Antibody Fv variants against a Bilophila DUF302 domain-containing protein

This site on a DUF302 domain-containing protein from Bilophila mixes acidic and basic side chains with leucines and prolines across helices and loops. A binder has to cover the nonpolar patches while compensating the polar groups it removes from water. All structures and outcomes here come from computational prediction, and none has been confirmed by experiment.

Target sequence: MHTTEGLVSKPCAGSVETVWNRLLETLKILNVPLFATVDHAANARAAGLFMPETRVAFFGKPAVGTHLMLERPEVALELPLRIVISEVPGEGTMLFMPDILWLAHRYGIDPQLDSLRKTLGFMALVSDKVCGD

Starting Fv: VH: QVQLVQSGAEVKKPGSSVKVSCKASGGTLSKYYVSWVRQAPGQGLEYLGYISQRAQEIKYNQKFKGRVTITADKSTSTAYMELSSLRSEDTAVYYCARNNRKPNGPDALAYWGQGTMVTVSS VL: DVVMTQSPLSLPVTLGQPASISCRSSQSLKLYSPYEWLYWFQQRPGQSPRRLIYKVSNRDSGVPDRFSGSGSGTDFTLKISRVEAEDVGVYYCMQNLFPDKTFGQGTKLEIK

This is the structural model for those sequences.
């Protein structure tokens, strides 16, 4: 298994649209603010180009993210958290998200910091719910 | 380089409490995690918990939850660890330690205080 | 709880000879990233612990290059290529991935 440094990748059953709607519903059920979305394929079409379906959701809980940014202000470059749902030729629908332990390494944050532990567990929960069924 | 200087040795009776201090020298302590680790005579190292004033977080090793309290005083650049309901098994050297806040590098227990011997005897 | 087991617990070594200390964790320290949160500390007689190695193999500043760390997953090793008199003390491994931080029981290095 090959992994890109700083990235968690998971295959997900279903179309991008199906997986995307499951992501949005998961965030809603968990009462997690959705800050923004980006539809890369739509943006590409508007520019006269084609690419496979690729969508990004930016979300987070300010109470958790604030503790991280207080510990290390530069982490604001990495927040709010995001998940990508992408059609990858030859691989099907994939979920991509940041590796939270890589962020701890990058920014010199002790992985025992409570806000980092909460972030790690929360992202694992969301990805499991989205890609589980 | 910020050094950590701890309070002096203490002799305590079972059932009492002890409060050990850890003071920054050569700078401010509020920039750093301050962690507490203890070592019983002839034994290994045991983690107790930490405080980060910047992150506004305190976390305790679950083994000691309810008996250990970690605090800090920003105005004096001093962190404290208080252990209550002392037992003979709590006889140990208590250390504070801090991180170095380097990106892409070391993150925990980088610099240690000199230790504080706490003896619990009847 | 993640248990860290060191071997040997006592290590007599002749000056100038190599030394090797093993540390085994009860759970793999390898997760998504290539980084493994395994550390080594040295405690000279009568002194506070000193961090030697962070994240398996990275020497802290001021640590002689005769010290090296290696390993992955559950098995980790600290090596001293040529033991010097100043290396006498107790060496501890520590994991910092799973709550809470846990240390090995220590390896006492002595000169024969």
């Amino acid at each position: 298994m090959h992994t890109t440094e700083g990235l968690v990748s998971k295959p997900c059953a279903g179309s991008v649209e199906t997986v995307w709607n499951r992501l949005l519903e998961t965030l809603k059920i968990l009462n997690v603010p959705l800050f923004a979305t980006v539809d890369h394929a739509a943006n590409a079409r508007a520019a006269g180009l084609f690419m496979p379906e690729t969508r990004v959701a930016f979300f987070g809980k300010p109470a958790v993210g604030t503790h991280l940014m207080l510990e290390r202000p530069e982490v604001a470059l990495e927040l709010p958290l995001r998940i990508v749902i992408s059609e990858v030729p030859g691989e099907g629908t994939m979920l991509f998200m940041p590796d939270i332990l890589w962020l701890a390494h990058r920014y010199g944050i002790d992985p025992q910091l409570d806000s980092l532990r909460k972030t790690l567990g929360f992202m694992a929960l969301v990805s499991d719910k989205v890609c589980g069924d | 380089q910020v050094q950590l200087v701890q309070s002096g040795a203490e002799v305590k009776k079972p059932g009492s409490s002890v409060k050990v201090s850890c003071k920054a020298s050569g700078g401010t302590l509020s920039k750093y995690y301050v962690s507490w680790v203890r070592q019983a005579p002839g034994q290994g190292l045991e983690y107790l918990g930490y405080i980060s004033q910047r992150a506004q977080e305190i976390k305790y090793n679950q083994k000691f939850k309810g008996r250990v309290t970690i605090t800090a005083d920003k105005s004096t650049s001093t962190a404290y660890m208080e252990l209550s309901s002392l037992r003979s098994e709590d006889t140990a050297v208590y250390y504070c330690a801090r991180n170095n806040r380097k990106p892409n590098g070391p993150d925990a227990l980088a610099y240690w205080g000199q230790g504080t011997m706490v003896t619990v005897s009847s | 709880d993640v248990v860290m087991t060191q071997s040997p617990l006592s290590l007599p070594v002749t000056l100038g000879q190599p030394a090797s200390i093993s540390c085994r964790s009860s759970q793999s320290l390898k997760l998504y990233s290539p980084y493994e949160w395994l550390y080594w500390f040295q405690q000279r007689p009568g002194q506070s612990p000193r961090r030697l190695i962070y994240k398996v193999s990275n020497r802290d500043s001021g640590v002689p290059d005769r010290f090296s760390g290696s390993g992955s997953g559950t098995d980790f090793t600290l090596k001293i290529s040529r033991v010097e008199a100043e290396d006498v003390g107790v060496y501890y491994c520590m994991q910092n991935l799973f709550p809470d931080k846990t240390f090995g029981q220590g390896t006492k290095l002595e000169i024969k």

Residues are numbered sequentially along each chain.

1. With threonine in place of light-chain Ser33 and isoleucine in place of light-chain Phe98, predicted binding is greatly reduced from the start. Ser33 grazes target Asp99 and Leu101, and the Phe98 backbone hydrogen-bonds to target Gln112. The candidate cannot be placed reliably on the target; its two new β-branched side chains may distort these loops.

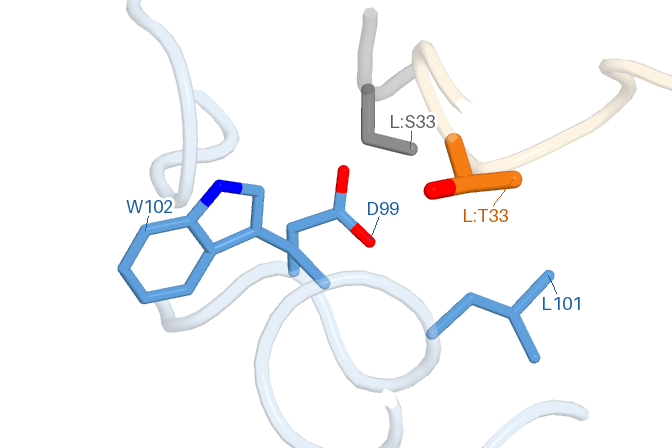
Threonine in place of light-chain Ser33 with target Asp99, Leu101 and Trp102, showing the old side chain in gray, the new in orange and the target in blue. In every panel, a dashed line is a polar contact in that particular model; a bond that most other predictions lack is treated as absent in the text.

2. Valine in place of heavy-chain Ser52 and threonine in place of light-chain Asp100 give a far poorer predicted binder than the start. Ser52 hydrogen-bonds to target Glu71, whereas Asp100 only brushes target Gln112. No dependable complex emerges, and valine's lack of a hydroxyl for Glu71 is one plausible cause.

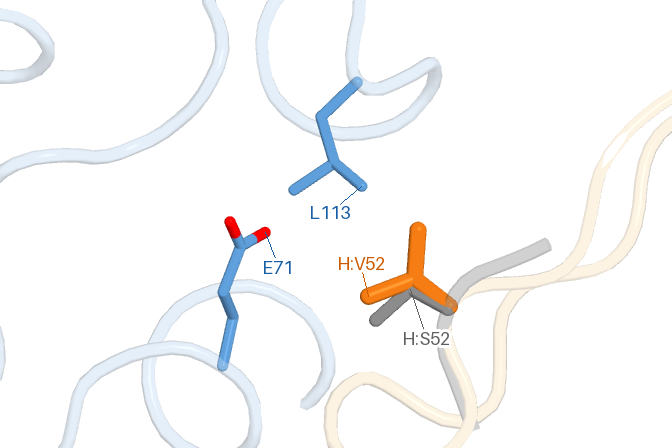
Valine in place of heavy-chain Ser52, with target Glu71 and Leu113.

3. Lysine in place of light-chain Tyr32 and proline in place of light-chain Asp100 are predicted to boost binding greatly. Lysine gives up the tyrosine's packing against target Val8 and Asp99, while proline, like aspartate, skims target Gln112. Elsewhere, heavy-chain Arg54 gains a hydrogen bond to the target Leu70 backbone and heavy-chain Lys59 a salt bridge to target Asp114, although light-chain Lys101 stops packing against Gln112. The benefit may be indirect, perhaps through a stiffer loop. This candidate becomes the running best.

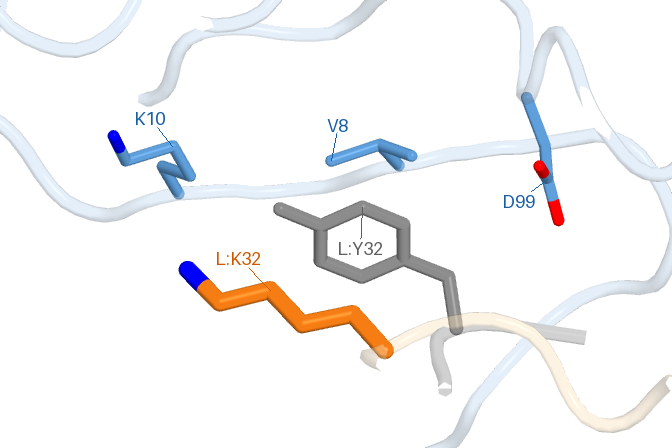
Lysine in place of light-chain Tyr32, with target Val8, Lys10 and Asp99.

4. With tyrosine in place of both light-chain Lys55 and light-chain Lys101, predicted affinity falls sharply. In the running best, Lys55 hydrogen-bonds to target His105 and Lys101 forms a salt bridge with target Asp110. The candidate's placement is uncertain, but neutral tyrosine cannot reproduce that charge pair, which may contribute to the loss.

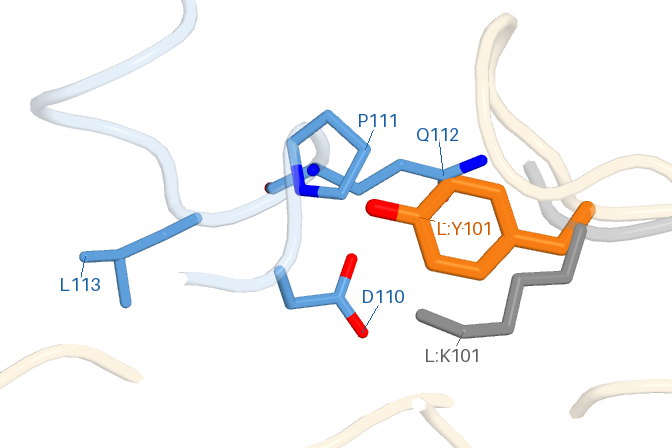
Tyrosine in place of light-chain Lys101, laid onto the earlier design's pose, with target Asp110, Pro111, Gln112 and Leu113.

5. A candidate with arginine in place of heavy-chain Ser52, asparagine in place of light-chain Tyr35 and threonine in place of light-chain Asn96 is expected to be a much weaker binder. In the running best, Ser52 bonds to target Glu71, Tyr35 lies against target Leu101, Trp102 and His105, and Asn96 hydrogen-bonds to target Asp110 and Gln112. With these all changed and no reliable model of the complex, the loss cannot be apportioned.

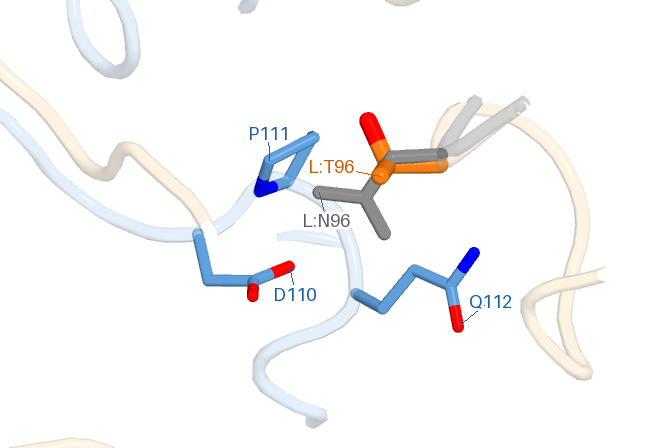
Threonine in place of light-chain Asn96, laid onto the earlier design's pose, with target Asp110, Pro111 and Gln112.

6. Phenylalanine in place of heavy-chain Arg54, leucine in place of light-chain Tyr35 and aspartate in place of light-chain Asn96 are predicted to diminish binding severely. The new contacts are uncertain. Phenylalanine's side chain cannot hydrogen-bond to the target Leu70 backbone, leucine offers target Trp102 and His105 no aromatic face, and aspartate could repel target Asp110.

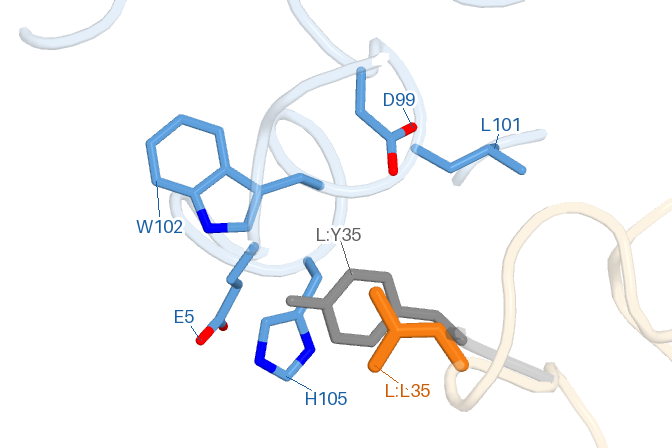
Leucine in place of light-chain Tyr35, laid onto the earlier design's pose, with target Leu101, Trp102 and His105.

7. With glycine in place of light-chain Lys55 and tryptophan in place of light-chain Phe98, predicted binding is improved. Glycine loses the hydrogen bond to target His105, and tryptophan keeps the backbone bond to target Gln112, so the contacts do not explain the gain. Lys55 appears dispensable, suggesting that candidate 4 suffers from losing light-chain Lys101 or from tyrosine's bulk. Both substitutions enter the running best.

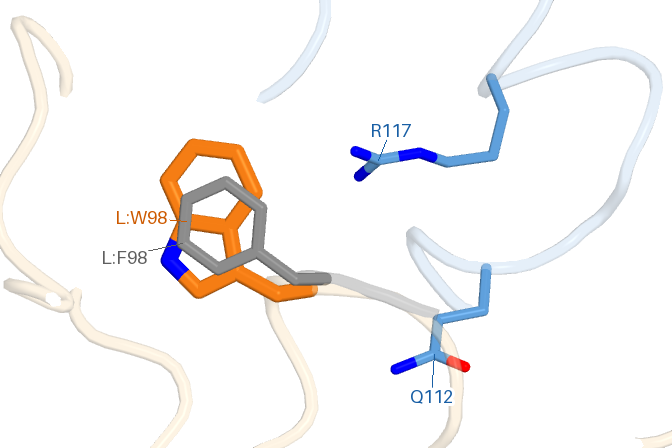
Tryptophan in place of light-chain Phe98, with target Gln112 and Arg117.

8. Aspartate in place of heavy-chain Arg101 and methionine in place of light-chain Lys32 make a poorer predicted binder. Arg101 lies near the like-charged target Arg72 but hydrogen-bonds to it through the backbone; aspartate exchanges this for a salt bridge. Methionine rests against target Val8, which lysine only grazes, and heavy-chain Arg54 gains contacts with target Glu71. These apparently favorable changes leave the decline unexplained, unless the lost backbone bond outweighs them.

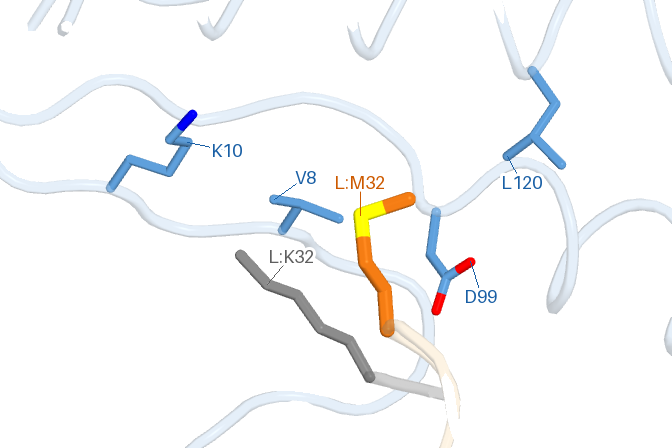
Methionine in place of light-chain Lys32, with target Val8, Lys10, Asp99 and Leu120.

9. With lysine in place of heavy-chain Tyr50 and leucine in place of heavy-chain Ser52, predicted affinity falls steeply. Tyr50 covers target Leu113 and hydrogen-bonds to the target Asp114 backbone. The candidate has no well-defined binding mode. Flexible lysine probably replaces the ring poorly, and leucine lacks serine's hydroxyl for target Glu71.

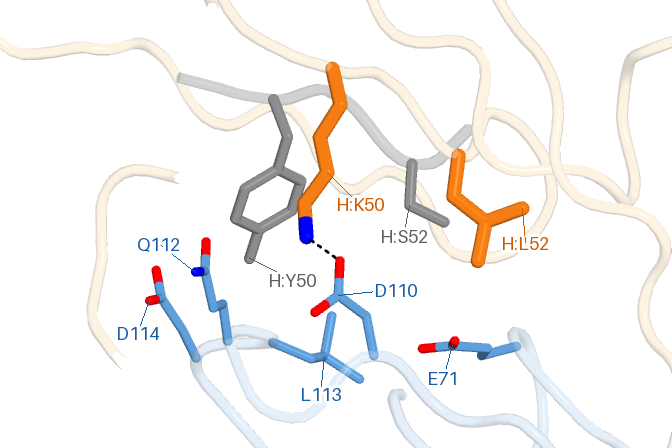
Lysine and leucine in place of heavy-chain Tyr50 and Ser52, with target Glu71, Leu113 and Asp114.

10. Aspartate in place of heavy-chain Glu57 and leucine in place of light-chain Trp37 leave predicted binding greatly reduced. Glu57 fits against target His67 and Leu113 and hydrogen-bonds to the backbone of target Asp114 and Ser115, while Trp37 contacts target His105 and Pro111. No trustworthy arrangement results. The substitutions preserve charge and hydrophobicity respectively, so reach and shape probably matter at one or both positions.

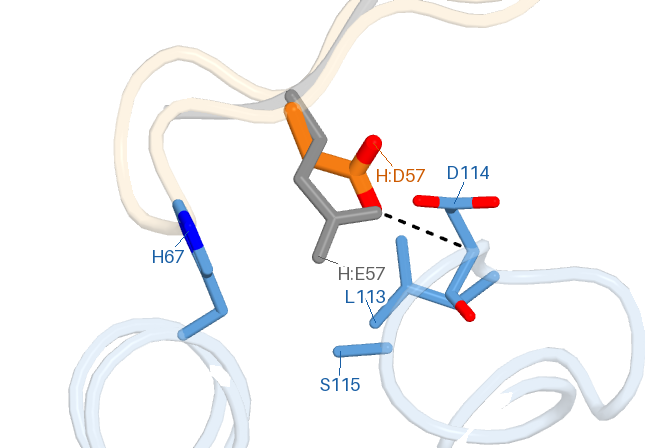
Aspartate in place of heavy-chain Glu57, with target His67, Leu113, Asp114 and Ser115.

11. Carrying glutamate in place of heavy-chain Ala108 and phenylalanine in place of light-chain Leu31, this candidate is expected to be a far weaker binder. Alanine scarcely meets target Asp110, whereas glutamate brings a like charge close. Phenylalanine extends leucine's marginal contact with target Leu101 into packing against it and target Leu120, but heavy-chain Arg101 and Asn104 lose backbone bonds to target Arg72 and His105. Repulsion or loop displacement may outweigh the added packing.

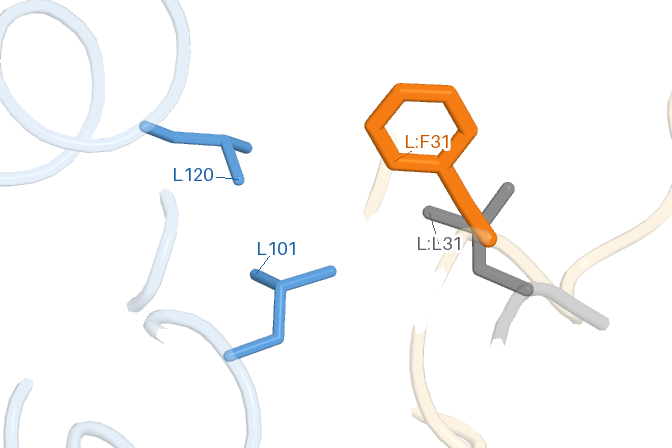
Phenylalanine in place of light-chain Leu31, with target Leu101 and Leu120.

12. Glutamate in place of heavy-chain Ser52 and tryptophan in place of heavy-chain Pro103 are predicted to diminish binding sharply. The complex is not modelled convincingly. Glutamate would confront target Glu71 with another acid, and tryptophan might disrupt the loop where proline rests against target Tyr107.

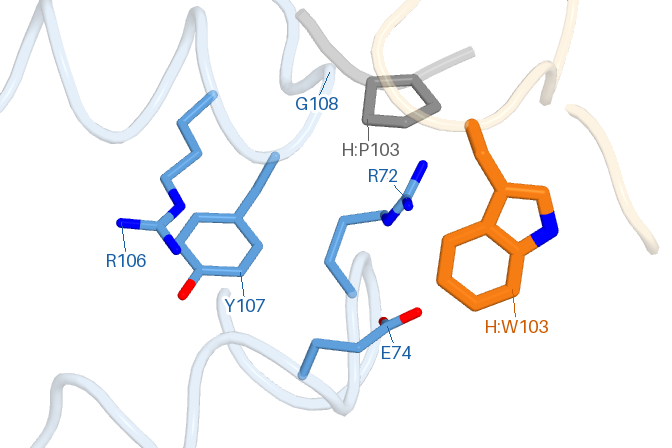
Tryptophan in place of heavy-chain Pro103, laid onto the earlier design's pose, with target Arg72, Arg106 and Tyr107.

13. With isoleucine in place of heavy-chain Gly105, asparagine in place of light-chain Lys32 and phenylalanine in place of light-chain Trp98, predicted affinity rises. Isoleucine loses glycine's backbone bond to target His105, asparagine only brushes target Asp99, and the restored phenylalanine keeps the backbone bond to target Gln112. Heavy-chain Arg101 now packs against target Arg72, perhaps reflecting a better-seated loop, though no single substitution can be credited. This candidate becomes the running best.

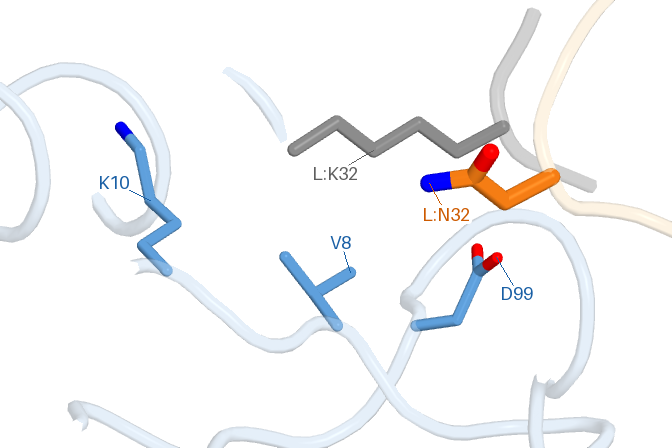
Asparagine in place of light-chain Lys32, with target Val8, Lys10 and Asp99.

14. Arginine in place of heavy-chain Ser52 and lysine in place of heavy-chain Arg54 yield a much poorer predicted binder. Its orientation on the target is unresolved. Because Arg54 only skims target Leu70, Glu71 and Pro73 in the running best, position 52 is the likelier cause: arginine may be too large there, despite complementing the charge of Glu71.

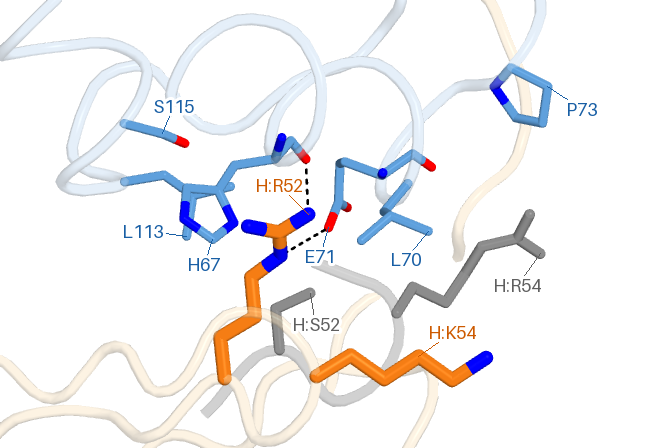
Arginine and lysine in place of heavy-chain Ser52 and Arg54, with target Leu70, Glu71 and Pro73.

15. With glutamate in place of heavy-chain Tyr33 and asparagine in place of heavy-chain Lys102, predicted binding is strongly reduced. Tyrosine lies against target Asp110 and Leu113; glutamate loses the leucine contact and sets its charge beside Asp110, a likely penalty. Either residue at position 102 merely grazes target Gly108, but neighboring heavy-chain Arg101 and Pro103 lose their packing against target Arg72 and Tyr107.

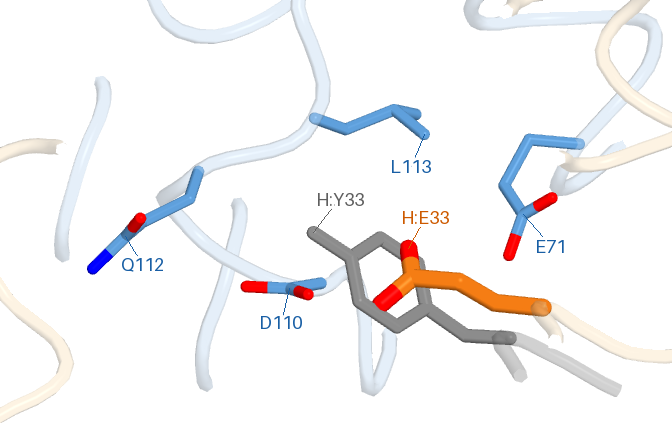
Glutamate in place of heavy-chain Tyr33, with target Glu71, Asp110, Gln112 and Leu113.

Candidate 13 is the best overall and is expected to be a much stronger binder than the start. It carries isoleucine in place of heavy-chain Gly105, and asparagine, glycine and proline in place of light-chain Tyr32, Lys55 and Asp100, respectively.

Final Fv: VH: QVQLVQSGAEVKKPGSSVKVSCKASGGTLSKYYVSWVRQAPGQGLEYLGYISQRAQEIKYNQKFKGRVTITADKSTSTAYMELSSLRSEDTAVYYCARNNRKPNIPDALAYWGQGTMVTVSS VL: DVVMTQSPLSLPVTLGQPASISCRSSQSLKLNSPYEWLYWFQQRPGQSPRRLIYGVSNRDSGVPDRFSGSGSGTDFTLKISRVEAEDVGVYYCMQNLFPPKTFGQGTKLEIK

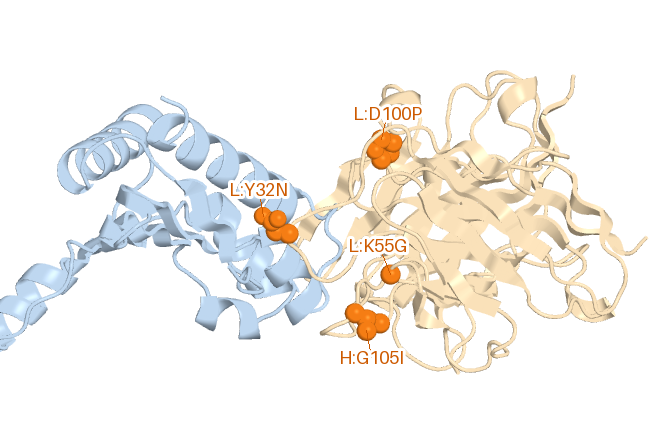
The whole final complex, with the target in pale blue, the binder in pale orange and side chains that differ from the start as orange spheres.

The predictions favor a binder centered on target Glu71 and the stretch from Asp110 to Ser115, although the substitutions come in groups and each position's preference is inferred. They favor aromatic heavy-chain Tyr33 and Tyr50 over target Leu113, a small hydrogen-bonding residue like heavy-chain Ser52 at target Glu71, and the reach of heavy-chain Glu57 toward target Ser115. Positive charges at heavy-chain Lys59 and light-chain Lys101 pair with target Asp114 and Asp110, and the neutral amide of light-chain Asn96 suits target Asp110 and Gln112. The rings of light-chain Tyr35 and Trp37 cover target His105.

The predictions disfavor acids beside target Asp110 or Glu71, larger or nonpolar residues at heavy-chain position 52, and smaller replacements for the central aromatics. Predicted gains come with substitutions that end up touching the target lightly or not at all, and an added salt bridge or packing contact does not guarantee a better predicted binder.